Nanobody changes against a YcgL domain

A histidine on a loop, beside a group of leucines, marks this site on the YcgL domain-containing protein D6721_03960 from Gammaproteobacteria. The binder is a nanobody (VHH). Every structure and binding effect here is computed, not measured.

Target: MVAGAPGWPGDVRGRREAVTEPAEARLQCVVYKGRRHPDVYLYLREGAAFTCVPEGLLRALGPLEAVLHLELHPGRRLAQADVRQVLHQLRTQGYYLQLPPQKTSL

Starting nanobody: QVQLQESGGGLVQPGGSLRLSCAASGSLADIALNGWYRQPPGKQREWVATIVGDTNTNYADSVKGRFAISRDNAKNTVYLQMNDLKPEDTAVYYCNALSEESLSWGQGTQVTVSS

Numbering runs sequentially along each chain, without an antibody scheme. All changes are to the binder, and each variant is compared with the current lead, initially the starting nanobody.

1. Q: L98, in CDR3, rests against target H37. Is any binding penalty predicted from L98Q? A: Yes, a large one. The binder no longer finds a reliable placement. Target leucines surround this spot, so a polar amide probably suits it poorly.

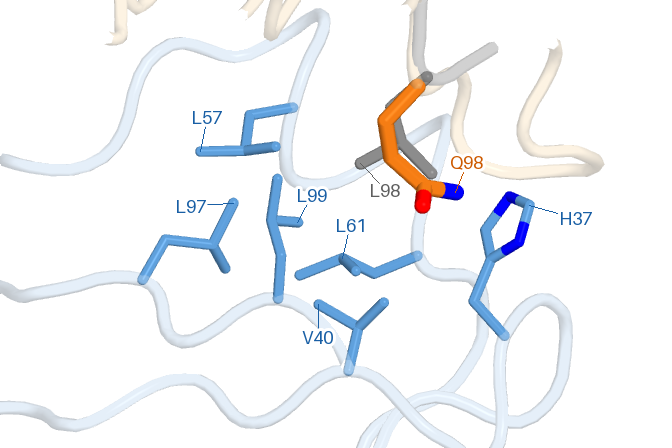
L98Q laid onto the earlier pose near target H37, L57, L61 and L97, with the old side chain gray, the new one orange and target residues blue. These views use one predicted model apiece and draw its polar contacts as dashes; the description keeps to bonds found in a majority of the models.

2. Q: N34, in CDR1, makes no lasting target contact. Is predicted binding worse or better with N34T? A: Neither; it is about the same, and the lead stands. Threonine also stays clear of the target, which probably explains the indifference.

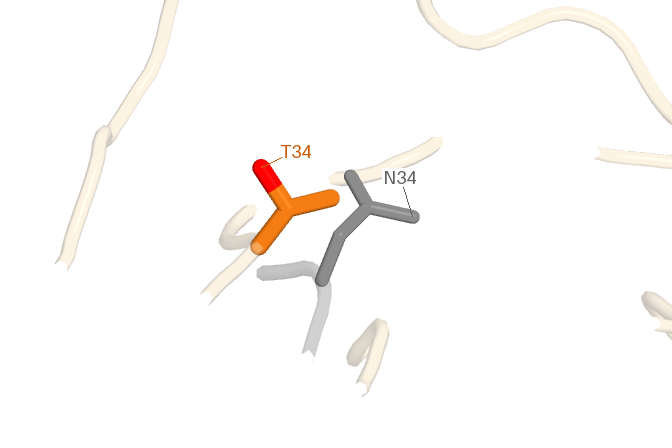
N34T, with no target residue close enough to draw.

3. Q: Y59, in CDR2, has no stable contact, while S99, in CDR3, makes a backbone hydrogen bond to target H37. Is Y59E with S99E neutral for binding? A: No, it is predicted to be detrimental. The pose becomes uncertain, and neither glutamate can be blamed alone.

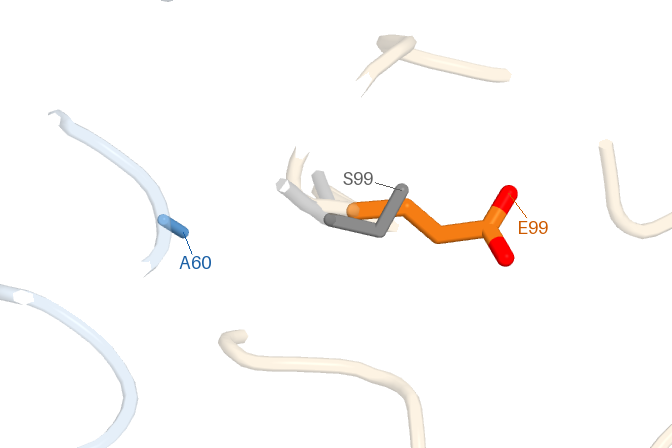
S99E near target A60.

4. Q: Back to L98, which lies against target H37: would ordering L98R give me a better binder? A: No, a far worse one is predicted. No dependable pose emerges. With both glutamine and arginine failing, this position seems to need a nonpolar side chain.

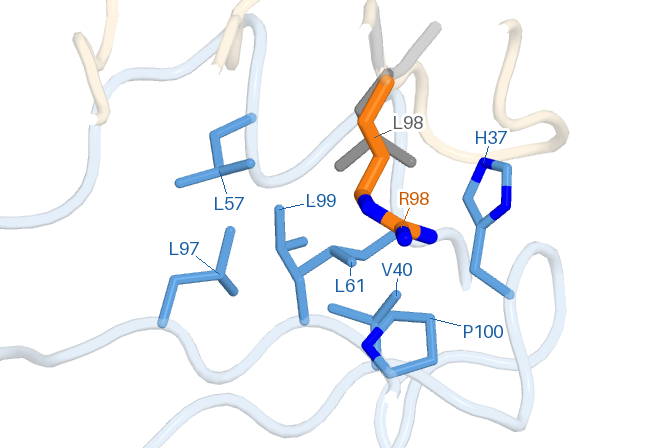
L98R laid onto the earlier pose near target H37, L57, L61 and L99.

5. Q: E100, in CDR3, touches target R36, R59 and A60 and forms a salt bridge with R59. Is E100W a good idea or a bad one? A: Bad; predicted binding drops. The model cannot settle on a pose. A bulky, neutral ring is probably a poor substitute for an acid beside two arginines.

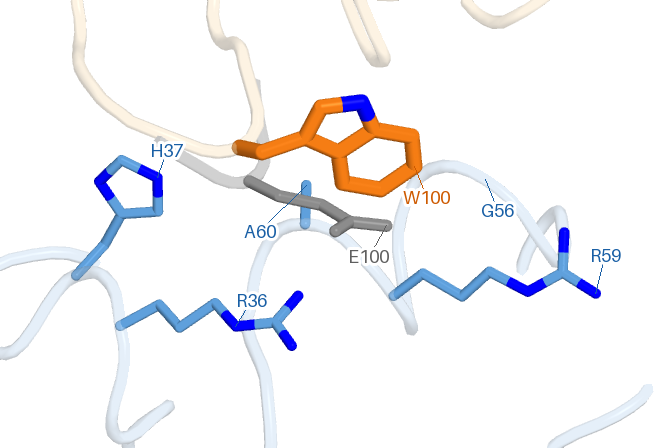
E100W near target R36, R59 and A60.

6. Q: D54, in CDR2, has no regular contact, and S99 has its backbone bond to target H37. What would you expect from D54E with S99D? A: Expect much stronger binding; this becomes the current lead. E54 stays off the target and D99 keeps the bond, so these contacts do not explain the gain. Extra negative charge near the target's arginines may help, though glutamate at 99 brought no gain in variant 3. Both changes carry forward, with the credit undivided.

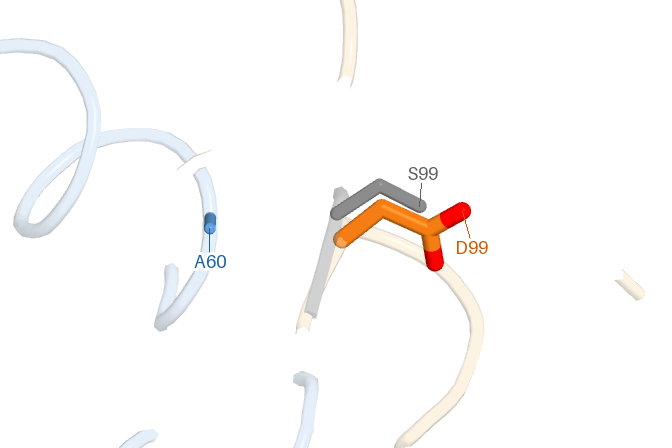
S99D near target A60.

7. Q: In the new lead, CDR2's N58 touches target Q89 and hydrogen-bonds to Q93, while CDR3's E101 grazes target H37. Is there a penalty from N58H with E101S? A: Yes, a large predicted one. H58 keeps the bond and leans on both glutamines, and S101 still grazes H37. The contacts leave the loss unexplained; either the larger ring or the missing charge could matter.

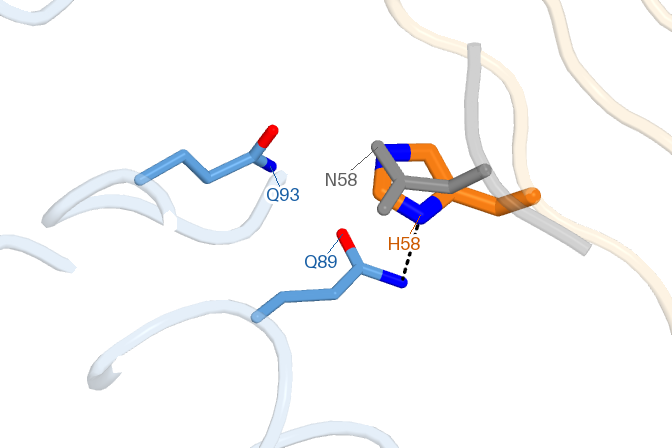
N58H beside target Q89 and Q93.

8. Q: N58 engages target Q89 and Q93, and CDR3's S102 just brushes target H37. Is binding worse or better with N58S and S102N? A: Far worse, by prediction. N102 still brushes H37, but S58 hardly reaches the glutamines and loses the hydrogen bond. Binder A32 also leaves target L57, and binder N56 loses its bond to target Y95. Serine may be too short, although the changes are not tested apart.

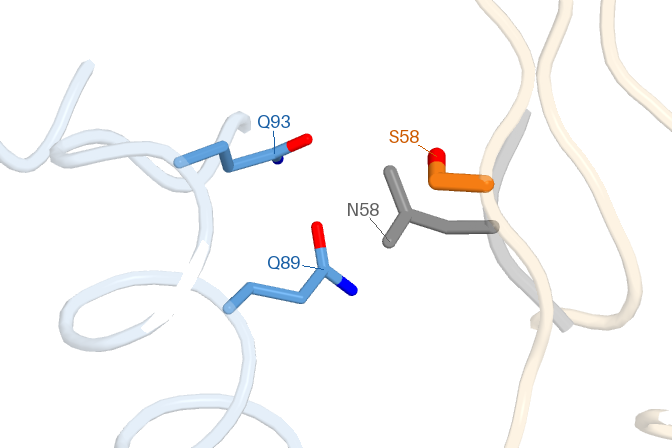
N58S beside target Q89 and Q93.

9. Q: N96, at the base of CDR3, lightly touches target L99. Is N96S neutral for binding? A: No, it is predicted to be strongly detrimental. Serine keeps the light touch, and binder Y37 gains contact with target L99. That does not explain the loss; asparagine may help support the loop's shape.

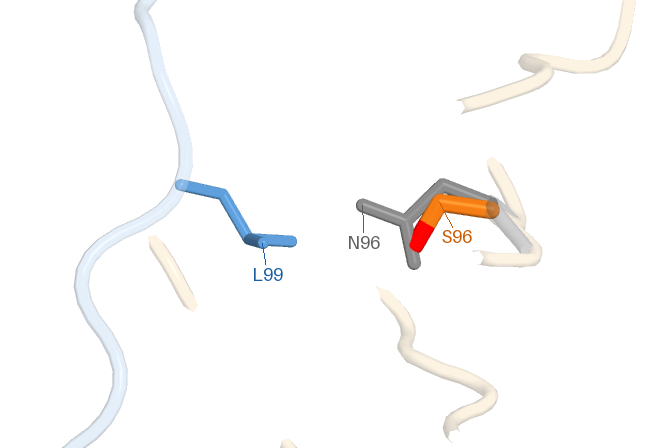
N96S near target L99.

10. Q: T57, in CDR2, has no consistent target contact. Would ordering T57A give me a better binder? A: No, a roughly equivalent one is predicted, so the lead stays. Alanine makes no contact either, and threonine's hydroxyl appears dispensable.

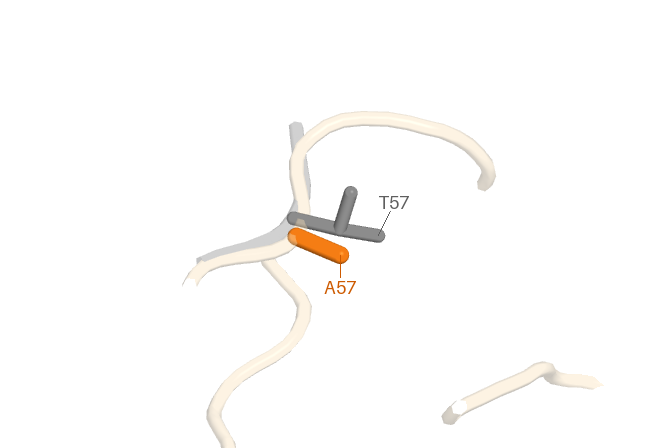
T57A, with no target residue within drawing range.

11. Q: At that same noncontacting position, is T57I a good idea or a bad one? A: Good; predicted affinity rises, and I57 joins the current lead. Isoleucine has no steady hold on the target, so the benefit is presumably indirect. A larger, branched, nonpolar side chain might brace the strand between binder N56 and N58 in a way alanine cannot.

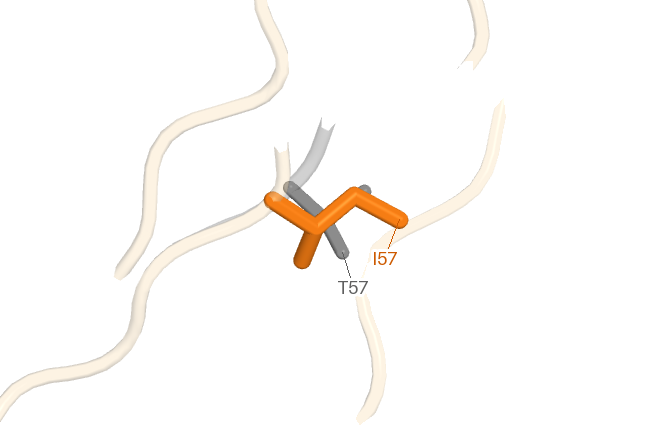
T57I, with no target residue near enough to show.

12. Q: Y59 now skims target Q85. What would you expect from Y59L? A: Expect weaker binding. Leucine skims Q85 too, so the contacts offer no reason. The aromatic ring may support the nanobody's own structure, which would also fit variant 3.

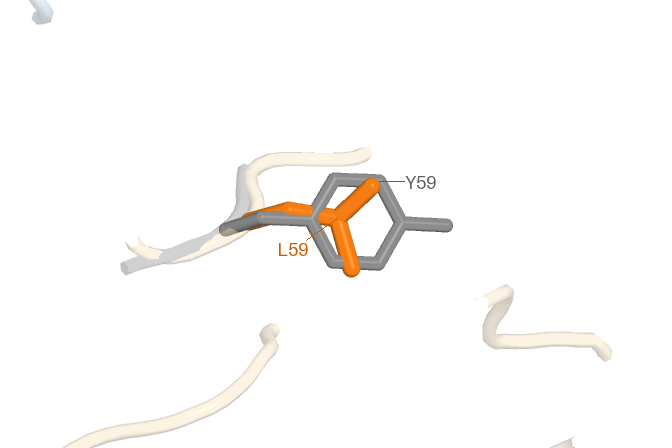
Y59L, with no target residue close enough to appear.

13. Q: D99 bonds through the backbone to target H37. Is any penalty predicted from D99G? A: Yes, a large one. The bond survives, so the side chain evidently matters in another way. Glycine removes a charge and makes the backbone more flexible, and either could be costly.

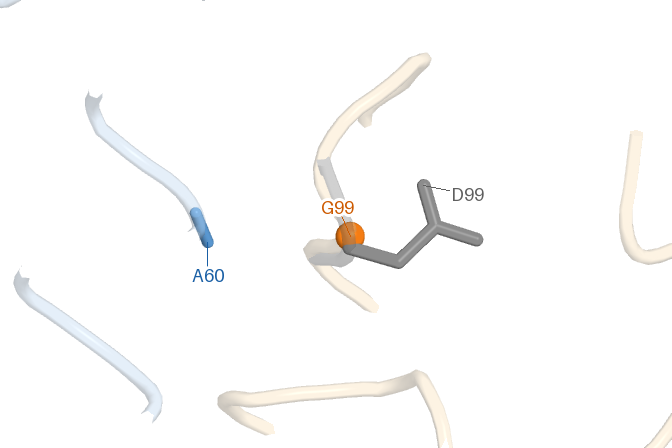
D99G near target A60.

14. Q: A32, in CDR1, sits against target L57, and N58 engages target Q89 and Q93. Is binding worse or better with A32Q and N58Q? A: The prediction is far worse. Q32 contacts target G56 and A60 instead of L57. Q58 keeps the bond to Q93 but gives up Q89, which binder W47 picks up. The longer side chains may shift the fit, though their effects cannot be separated.

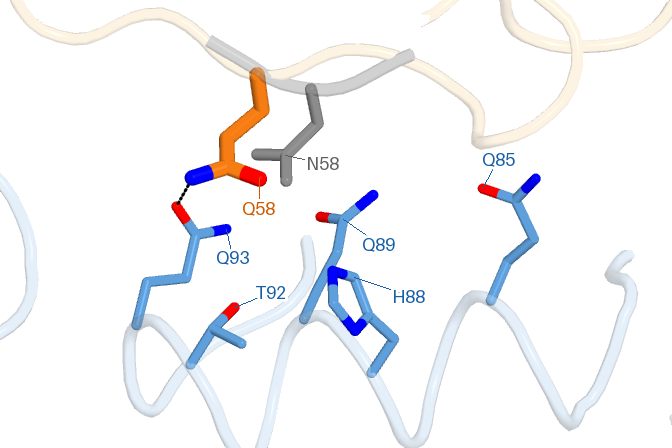
N58Q near target Q85, Q89 and Q93.

15. Q: N96 and S102 make only glancing contact with target L99 and H37, respectively. Is N96Y with S102H neutral? A: No, it is computed to be highly detrimental. Y96 presses on target L99, while H102 remains marginal. Binder L33 gains contact with target L57 as binder V52 loses it, and binder R45 touches target P101 and bonds to the backbone of target P100. Added contacts need not mean a better fit; the two rings may displace the loop.

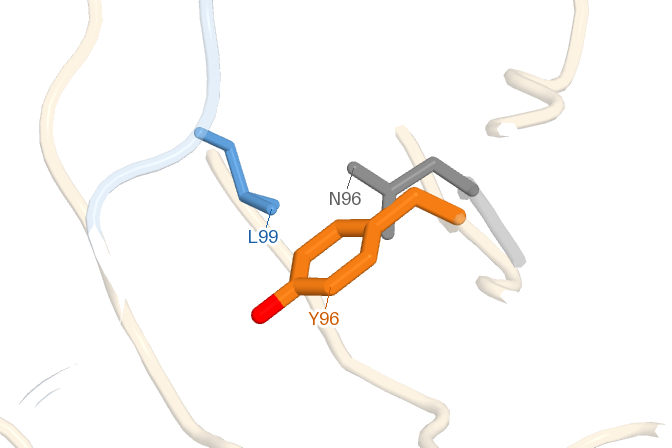
N96Y beside target L99.

16. Q: CDR1's L33 just reaches target L97 and L99, and CDR2's N56 hydrogen-bonds to target Y95. Would ordering L33I with N56D give me a better binder? A: No, the model predicts a far worse one. The placement becomes unreliable. Aspartate lacks asparagine's donor group and isoleucine branches nearer the backbone, so either could be responsible.

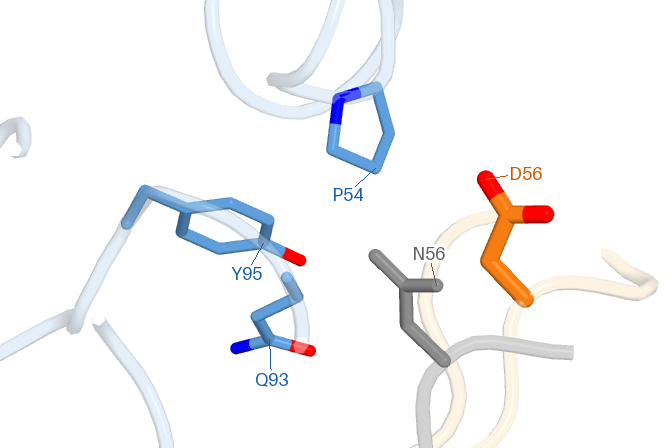
N56D near target P54, Q93 and Y95.

17. Q: A32 nestles against target L57. Is A32R a good idea or a bad one? A: Bad; predicted binding falls sharply. No convincing pose remains. A long, positive side chain probably fits poorly against a leucine, with target R59 nearby.

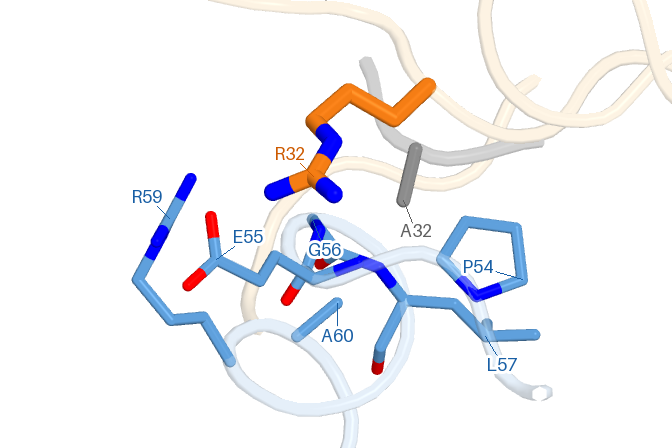
A32R laid onto the earlier pose near target G56, L57, R59 and A60.

18. Q: A32 contacts target L57, and N96 grazes target L99. What would you expect from A32P with N96S? A: Expect much weaker binding. P32 touches target G56 and L57, S96 still grazes L99, and binder Y37 again meets that leucine. N96S alone already carries a large predicted penalty, so proline's own effect is unclear.

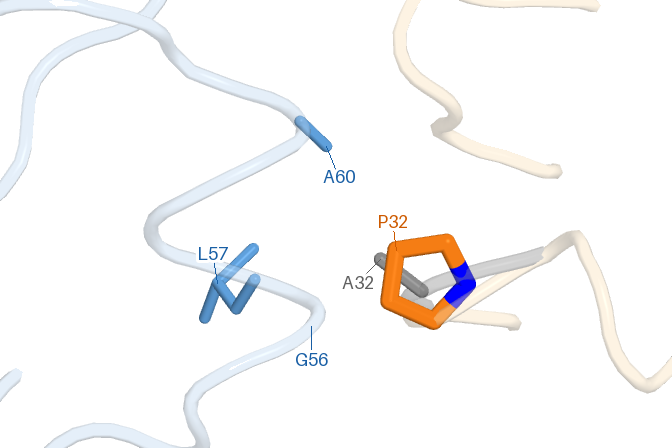
A32P beside target G56, L57 and A60.

The best design overall is variant 11, carrying D54E, T57I and S99D. It has a confidently modelled interface and is predicted to bind far better than the start.

Final nanobody: QVQLQESGGGLVQPGGSLRLSCAASGSLADIALNGWYRQPPGKQREWVATIVGETNINYADSVKGRFAISRDNAKNTVYLQMNDLKPEDTAVYYCNALDEESLSWGQGTQVTVSS

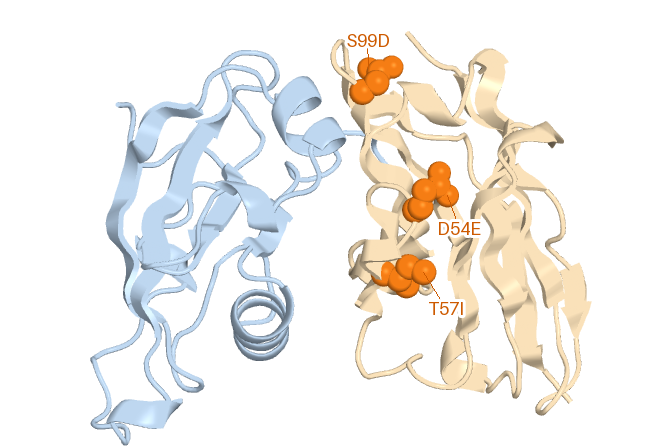
The final complex, with the target pale blue, the binder pale orange and side chains that differ from the start as orange spheres.

What does this target want? Around target H37, the predictions favor nonpolar L98 and a short acid, D99, whose backbone supplies the hydrogen bond. They favor acidic E100 beside target R36 and R59, although its starting salt bridge is not seen in the final model.

At target L57, they favor small A32, with binder V52 covering both that leucine and target P54. Binder N56 and N58 offer compact amides to target Y95 and Q93, though both are changed only in pairs. Binder L103 meets target L99 and P100, framework R45 and W105 meet target Q102, and framework W47 meets target Q85; these contacts are not probed by changes.

Binder positions with little direct contact also count: the predictions favor I57, Y59 and N96. They argue against polar or charged replacements at 98, glycine at 99, tryptophan at 100, long side chains at 32, and judging a variant by added contacts alone.